# A nanobody against a twin-arginine translocation signal domain-containing protein

The target was a twin-arginine translocation signal domain-containing protein from *Paracoccus*.

Target sequence: MKRRDLMRLAPAALVAGAAPPAGAVGVEETPVMKLFREWQPLHQFVCTSASAGMPDEEWNPLHDRVWDIADRIFATPAQTAQDFIAKVICHTVWGEHGLPDEGQNPSLWAEARALIGGAA

Starting nanobody, numbered sequentially rather than by an antibody scheme: EVQLLESGGGEVQPGGSLRLSCAASGFKFRYLSMSWYRQAPGKQREWVSVIGWNGNTYYAESVKGRFTISRDNAKNTLYLQMSSLRAEDTAVYYCARSPLFFGVSPHTSWGQGTLVTVKP

Predicted starting complex, target first:
């Protein structure tokens, strides 16, 4: 069987099995992803125009909570590539600013190396 | 209550240097993007630079390579190191905290400003 024949058959089967809703694949969410599900909607409310009418006294504690959750995400070991992607999203705010480099955050990149297939 | 107190402005010759400081209180400084803006006489306030909570920085094109923004989260202080100053840098410089990495929101807070004058 040629490599091209495997690629044609495998993609169709993988796509069909990979399209379920978030969290529906029968795998419990990791600790990082549980925190990310808390972070994402709160960040979307607090850090957009949705909270524009909120008084600062009420807004400030919510803003602190968004980033306290992000700090917990960063401190929680990533178990999967999805977990690392969540950390990247929190660091960059969906790409609004840059990702820290090795000198700025060496532990982030050590985690990336461990996840990509390195036992070290 | 949120307070932002700028200092370090003054008169300087062209090509000179100044270091601006902004002392922050009344909020968790670590979690907010911090920015410098400036307003020259008769002009609108314009963005100068931003530093994110994770340390990433961006600059207006007119100041790239001459100005350096930095923060000290232990001292709750934002800095702007200005070098190679030009007459067009003459302005009142404002410190701002913002929930947005780029732009202004209803929750953005401002200092009172510090005057920088670059002599002709």
């Amino acid at each position: 069987m040629k490599r091209r024949d495997l690629m044609r058959l495998a993609p169709a089967a993988l796509v069909a099995g990979a399209a379920p809703p978030a969290g529906a694949v029968g795998v419990e969410e990791t600790p990082v992803m549980k925190l990310f599900r808390e972070w994402q909607p709160l960040h979307q409310f607090v850090c957009t125009s949705a909270s524009a009418g909120m008084p600062d006294e009420e807004w400030n504690p919510l803003h602190d909570r968004v980033w306290d959750i992000a700090d917990r995400i960063f401190a929680t070991p990533a178990q999967t590539a999805q977990d690392f992607i969540a950390k990247v999203i929190c660091h960059t705010v969906w790409g609004e600013h840059g990702l820290p480099d090795e000198g700025q955050n060496p532990s982030l990149w050590a985690e990336a190396r461990a996840l990509i297939g390195g036992a070290a | 209550e949120v307070q932002l107190l700028e200092s370090g402005g003054g008169e300087v010759q062209p090509g000179g240097s100044l270091r601006l400081s902004c002392a922050a209180s009344g909020f968790k400084f670590r979690y907010l993007s911090m920015s410098w803006y400036r307003q020259a006489p008769g002009k609108q306030r314009e963005w100068v630079s931003v530093i994110g909570w994770n340390g990433n920085t961006y600059y207006a094109e007119s100041v790239k390579g001459r100005f350096t923004i930095s923060r000290d989260n232990a001292k709750n202080t934002l800095y702007l190191q200005m070098s190679s100053l030009r007459a067009e840098d003459t302005a009142v410089y404002y410190c701002a905290r913002s929930p947005l990495f780029f732009g202004v929101s209803p929750h953005t807070s401002w200092g009172q400003g510090t005057l920088v004058t670059v002599k002709p």

All structures and binding effects described here were predicted by computation, and none is an experimental finding.

## The acidic helix and the region around target His97

The first candidate changed binder arginine 30 to glutamate, tyrosine 31 to serine and tyrosine 58 to glutamate. Arg30 had formed a salt bridge with target Asp71, Tyr31 had rested on target Trp67 and hydrogen-bonded to Asp68 and Asp71, and Tyr58 had contacted target His97 and Gly98. The predicted result was a loss of binding, so the starting design remained the running best. No reliable pose emerged. Added negative charge near an acidic helix may have contributed, although the mutations were not separated.

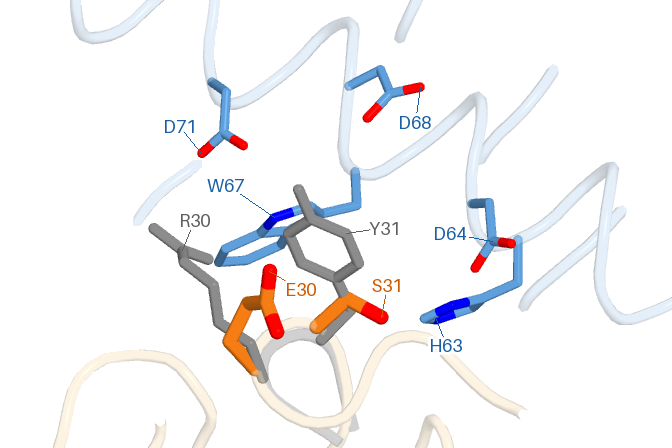
Tyrosine 31 to serine and arginine 30 to glutamate near target Trp67, Asp68 and Asp71, with old side chains gray, new ones orange and target residues blue. In every panel, a dashed line is a polar contact in that particular model; the text goes by what most predictions agree on, which may be fewer bonds.

The next mutation, phenylalanine 101 to arginine, replaced a ring that lay against target His97. Modelled binding held about level, and the mutation was not kept. Arginine also lay against His97, suggesting that this contact did not require a ring. Binder Asn56 gained a hydrogen bond to target Gln104, while binder Tyr58 lost its packing with His97.

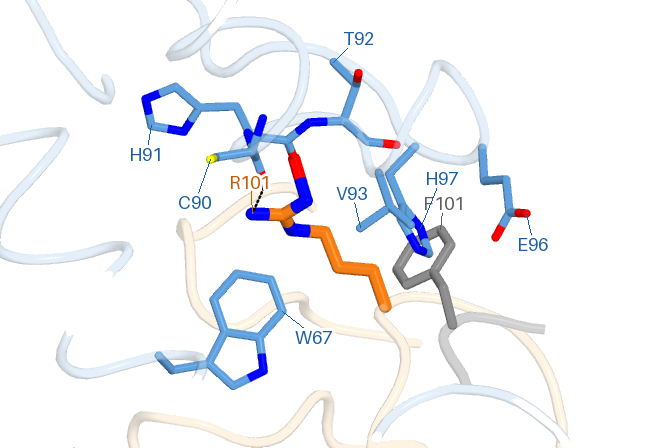
Phenylalanine 101 to arginine beside target Glu96 and His97.

Tryptophan 53 to lysine was combined with arginine 97 to leucine and phenylalanine 102 to tryptophan. Trp53 had covered target Trp67 and Phe74, Arg97 had hydrogen-bonded to target Asn60, and Phe102 had grazed target Glu96. The binder's predicted hold loosened greatly. The candidate could not be placed with confidence, leaving the cause unresolved.

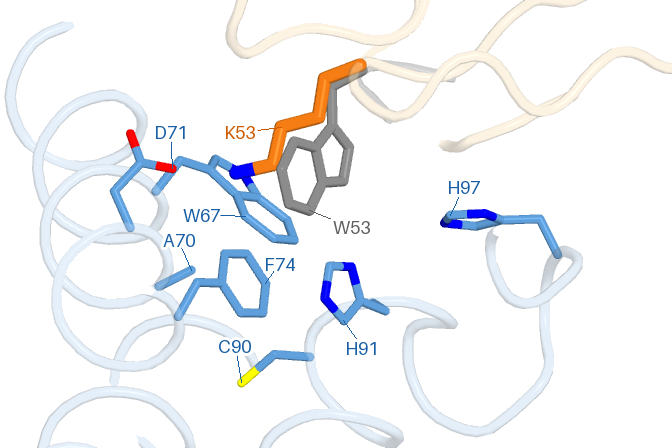
Tryptophan 53 to lysine, overlaid on the earlier pose near target Trp67, Asp71 and Phe74.

Tryptophan 53 to arginine, made alone, altered the same contact with target Trp67 and Phe74. This candidate was predicted to outperform the running best and replaced it. Arg53 kept only the Trp67 packing, and binder Tyr58 lost its contacts with target His97 and Gly98. The contacts did not explain the gain, though a positive charge may have suited the acidic surroundings.

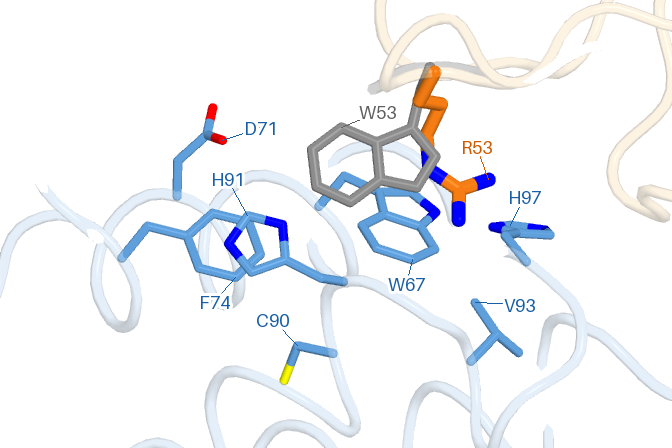
Tryptophan 53 to arginine near target Trp67, Asp71, Phe74 and His91.

On this background came tyrosine 31 to arginine, arginine 53 to alanine and asparagine 56 to serine. Tyr31 had engaged target Asp64, Trp67, Asp68 and Asp71, Arg53 had shared Trp67, and Asn56 had brushed target His97 and Gly98. Computed affinity weakened sharply, and no dependable pose was found. Stripping away the packing around Trp67 was a plausible cause.

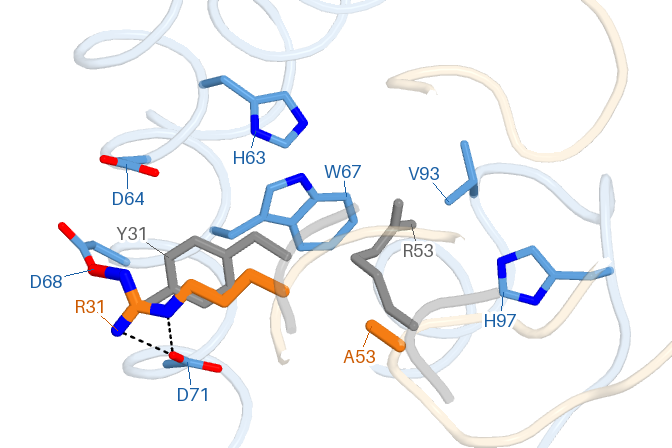
Tyrosine 31 to arginine and arginine 53 to alanine around target Trp67, Asp68 and Asp71.

Tyrosine 31 to phenylalanine removed only the hydroxyl from a residue that hydrogen-bonded to target Asp68 and Asp71. Under this mutation, the modelled interface became much weaker and its geometry uncertain. Since the ring remained, the hydroxyl appeared to matter, probably as a donor to the target's carboxylates.

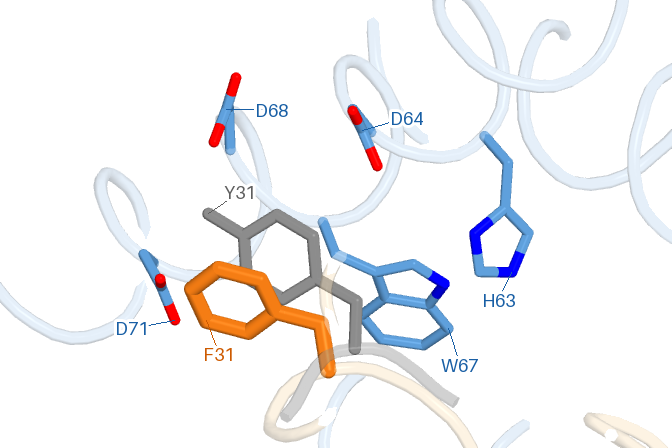
Tyrosine 31 to phenylalanine, overlaid on the earlier pose beside target Trp67, Asp68 and Asp71.

## The flanks of CDR3 and their CDR1 partners

Histidine 107 to tyrosine enlarged a binder residue that leaned on target Trp59. The binding prediction was a loss. The pose shifted, Tyr107 only skimmed target Met54 and Asp56, and binder Pro106 left target Ala52, although binder Arg97 gained a salt bridge to Asp56. The larger ring may have fitted poorly in the histidine's place.

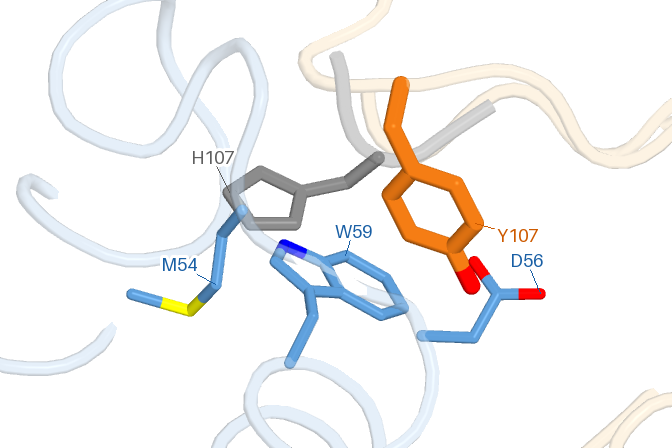
Histidine 107 to tyrosine near target Met54, Asp56 and Trp59, with the old binder overlaid on the new pose.

Another candidate joined tyrosine 31 to methionine, leucine 32 to valine and histidine 107 to phenylalanine. The original residues had contacted the target's helical aspartates, His63 and Trp59, respectively. Predicted binding worsened markedly, with no trustworthy pose. This agreed with the single mutations at positions 31 and 107 but revealed little about valine.

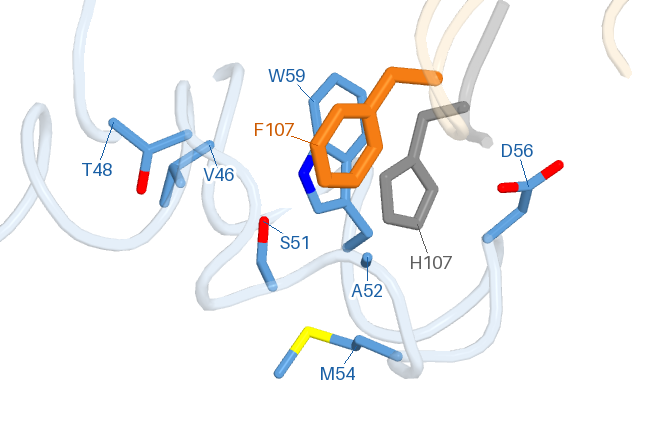
Histidine 107 to phenylalanine, overlaid on the earlier pose near target Ser51, Asp56 and Trp59.

Arginine 30 to leucine, phenylalanine 101 to serine and proline 106 to arginine replaced the partners of target Asp71, His97 and Ala52, respectively. The computed hold on the target loosened greatly, and the binder's placement was unresolved. Loss of the Arg30 salt bridge was one possible contributor.

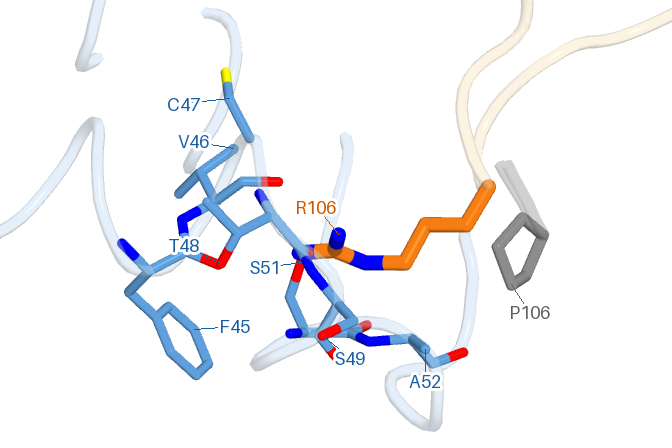
Proline 106 to arginine, overlaid on the earlier pose near target Ser49, Ser51 and Ala52.

Lysine 28 to arginine accompanied phenylalanine 101 to tyrosine and phenylalanine 102 to tyrosine. Lys28 had lain against target Asp64 and Phe101 against target His97, while Phe102 had scarcely reached target Glu96. The candidate was predicted to underperform the running best. Arg28 formed salt bridges with target Asp64 and Asp68, Tyr101 retained His97, and Tyr102 made no lasting contact. These contacts offered no clear reason for the loss.

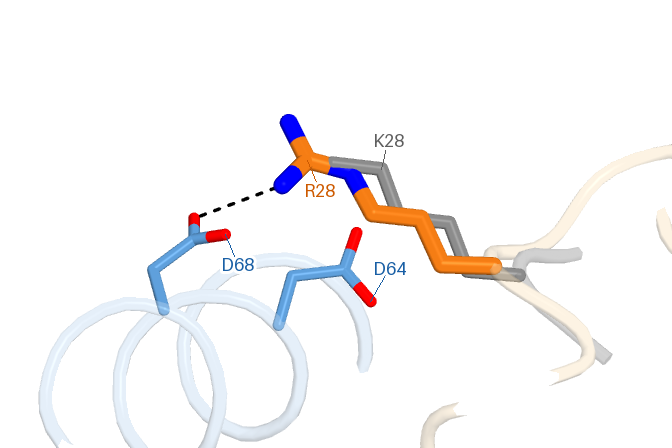
Lysine 28 to arginine beside target Asp64 and Asp68.

Phenylalanine 101 to arginine returned with serine 105 to aspartate and proline 106 to glutamate. Phe101 had touched target His97 and Pro106 target Ala52, whereas Ser105 had no stable partner. Expected affinity improved, and all three mutations entered the running best. Glu106 kept the Ala52 contact and hydrogen-bonded to the backbone of target Gly53, while binder Leu100 settled against target Cys47 and Trp59. Neither Arg101 nor Asp105 engaged the target steadily, so the benefit may have come partly from a rearranged loop.

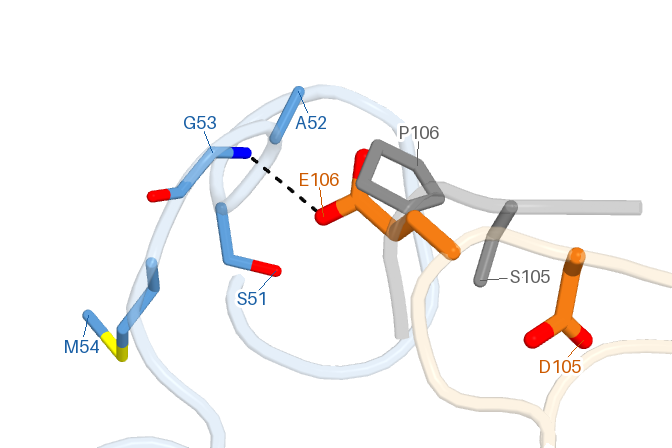
Proline 106 to glutamate and serine 105 to aspartate near target Ala52 and Gly53.

## Central CDR3 and the surface around target Trp59

Leucine 100 to tyrosine, phenylalanine 102 to proline and glycine 103 to valine followed. Of these residues, only Leu100 had steady partners, target Cys47 and Trp59. The predicted interface became much weaker. Tyr100 retained Cys47 alone, and the other new residues remained unengaged. Proline and valine may also have restricted the loop's backbone.

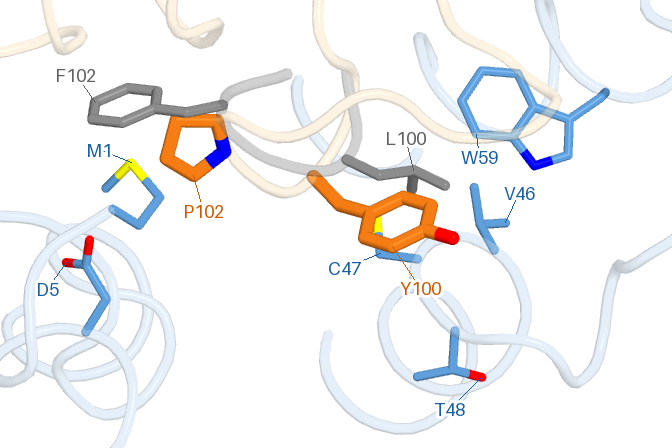
Leucine 100 to tyrosine and phenylalanine 102 to proline with target Cys47, Thr48 and Trp59.

Serine 98 to aspartate was then combined with phenylalanine 102 to proline and glycine 103 to valine, all at positions without persistent target contacts. The prediction was a large loss of binding. Among the new residues, only Val103 reached the target, lightly touching Ser49. The contacts did not account for the result, which may have reflected altered loop shape or the added charge.

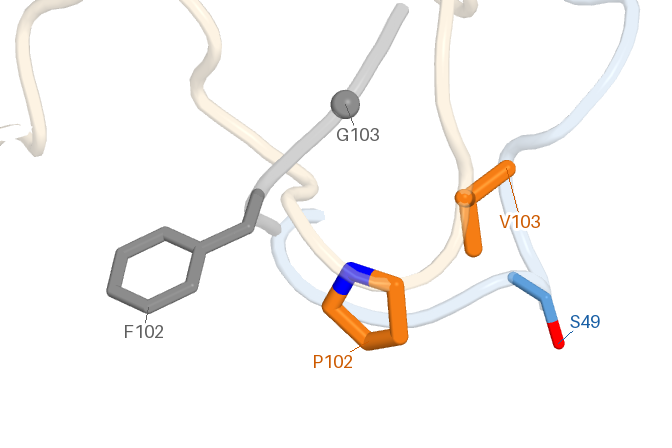
Glycine 103 to valine and phenylalanine 102 to proline near target Ser49, with the old binder overlaid on the new pose.

Leucine 100 to tyrosine was next made alone, again at the contact with target Cys47 and Trp59. Modelled binding worsened severely. Tyrosine lost Trp59 and merely grazed target Cys47 and Thr48, suggesting that the ring could not reproduce leucine's fit in this setting.

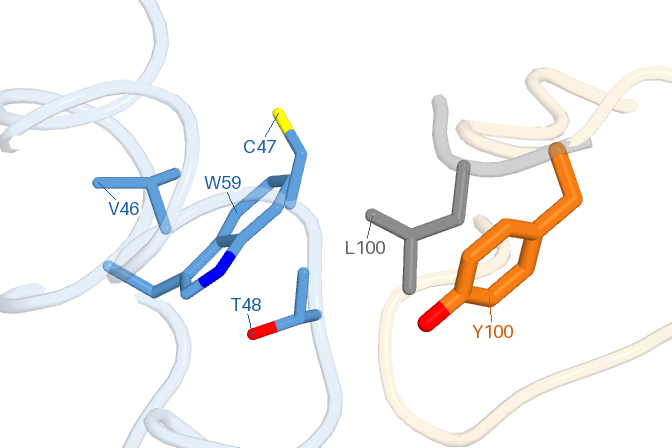
Leucine 100 to tyrosine beside target Cys47, Thr48 and Trp59.

A further candidate combined leucine 32 to phenylalanine, proline 99 to arginine and leucine 100 to tyrosine. Leu32 had touched target His63, Pro99 target Trp59, and Leu100 target Cys47 and Trp59. The predicted hold tightened, and this became the running best.

In a shifted pose, Phe32 spanned target Trp59 and His63. Arg99 lay along Trp59, formed a salt bridge with target Asp56 and hydrogen-bonded to the target backbone at Ser51 and Met54. Tyr100 packed against target Cys47 and Thr48 and bonded to the latter's backbone. In CDR1, Tyr31 made renewed contact with target Asp64 and Asp68, while Lys28 lost target Trp67 and Asp71. The accompanying mutations probably accommodated Tyr100 by covering Trp59 and repositioning the loop, but their separate contributions were unknown.

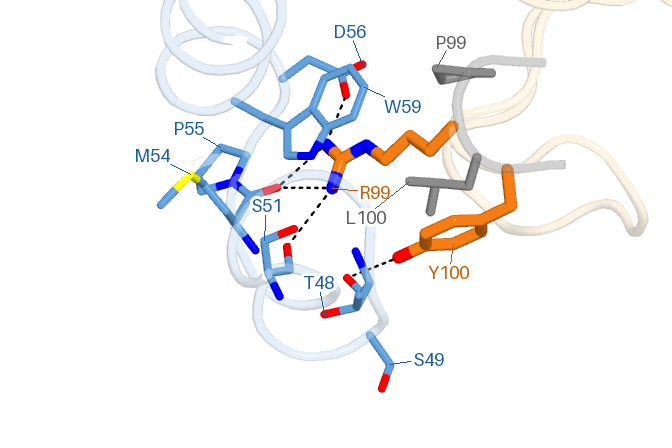
Proline 99 to arginine and leucine 100 to tyrosine near target Thr48, Ser51, Met54, Asp56 and Trp59.

## CDR1 and the helix from target Trp59 to Asp71

Tyrosine 31 to arginine, arginine 99 to proline and arginine 101 to tyrosine came next. Tyr31 had bonded to target Asp68 and Asp71, Arg99 to target Asp56 and the nearby backbone, and Arg101 had by now reached target Glu96 and His97. The candidate was computed to fall far below the running best. Arg31 formed salt bridges with Asp68 and Asp71, and Tyr101 rested on Glu96 and His97, but Pro99 kept only target Trp59. Losing the polar contacts of Arg99 was a likely, though unisolated, cause.

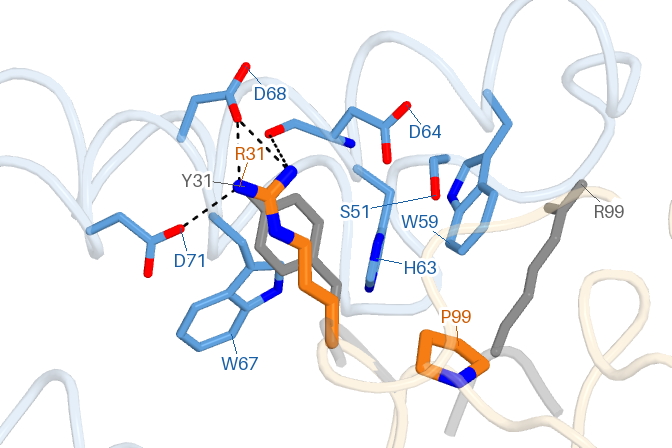
Tyrosine 31 to arginine and arginine 99 to proline with target Ser51, Trp59, Asp68 and Asp71.

Tyrosine 31 to phenylalanine was combined with phenylalanine 32 to leucine and arginine 101 to tyrosine. Tyr31 had hydrogen-bonded to the target aspartates, Phe32 had bridged target Trp59 and His63, and Arg101 had bonded to the backbone of target Glu96. Predicted affinity weakened, and the running best stood. Those hydrogen bonds disappeared, Leu32 reached only His63, and binder Tyr100 lost target Cys47 and Thr48. Phe31 still packed against the helix, again suggesting that the ring alone could not replace tyrosine.

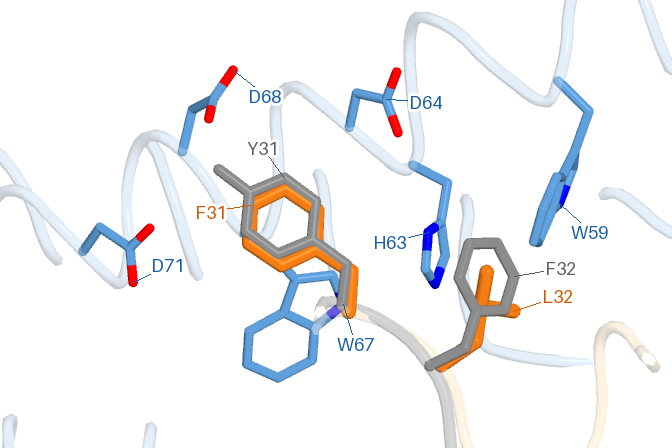
Tyrosine 31 to phenylalanine and phenylalanine 32 to leucine beside target Trp59, His63, Asp68 and Asp71.

## The interface as a whole

The best design carried Phe32, Arg53, Arg99, Tyr100, Arg101, Asp105 and Glu106. It was predicted to bind far better than the starting nanobody, with a confidently modelled interface.

Final sequence: EVQLLESGGGEVQPGGSLRLSCAASGFKFRYFSMSWYRQAPGKQREWVSVIGRNGNTYYAESVKGRFTISRDNAKNTLYLQMSSLRAEDTAVYYCARSRYRFGVDEHTSWGQGTLVTVKP

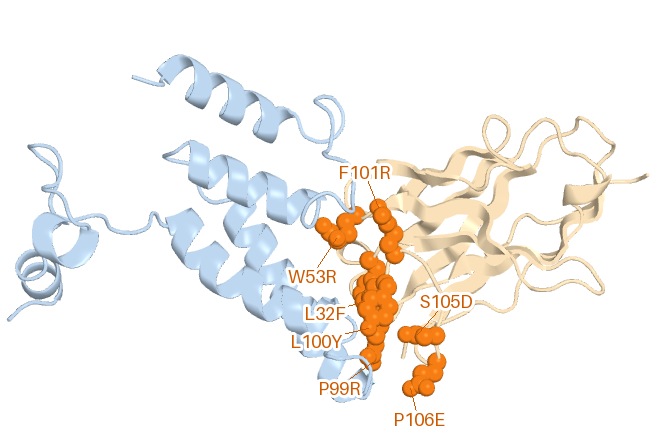
The final complex, with the target pale blue, the binder pale orange and side chains that differ from the start as orange spheres.

Along the target's acidic helix, the predictions favored tyrosine at binder position 31, offering both a ring and a hydroxyl, with basic Lys28 and Arg30 nearby. Arginine at 53, against target Trp67, was the only mutation to improve predicted binding alone. Binder Asn54, Tyr58 and Arg101 supplied hydrogen bonds to the target backbone between His91 and Gly98.

Around target Trp59 and Asp56, the predictions favored binder Phe32, Arg99 and Tyr100 as a set, with histidine retained at 107. Without those partners, leucine was much preferred at 100. Arg101, Asp105 and Glu106 likewise helped as a group. The predictions disfavored every candidate that replaced Tyr31 or Arg30, put a larger ring at 107, or paired Pro102 with Val103, although Arg30 and that pair were changed only alongside other residues. Additional salt bridges to the acidic helix were no guarantee of better predicted binding.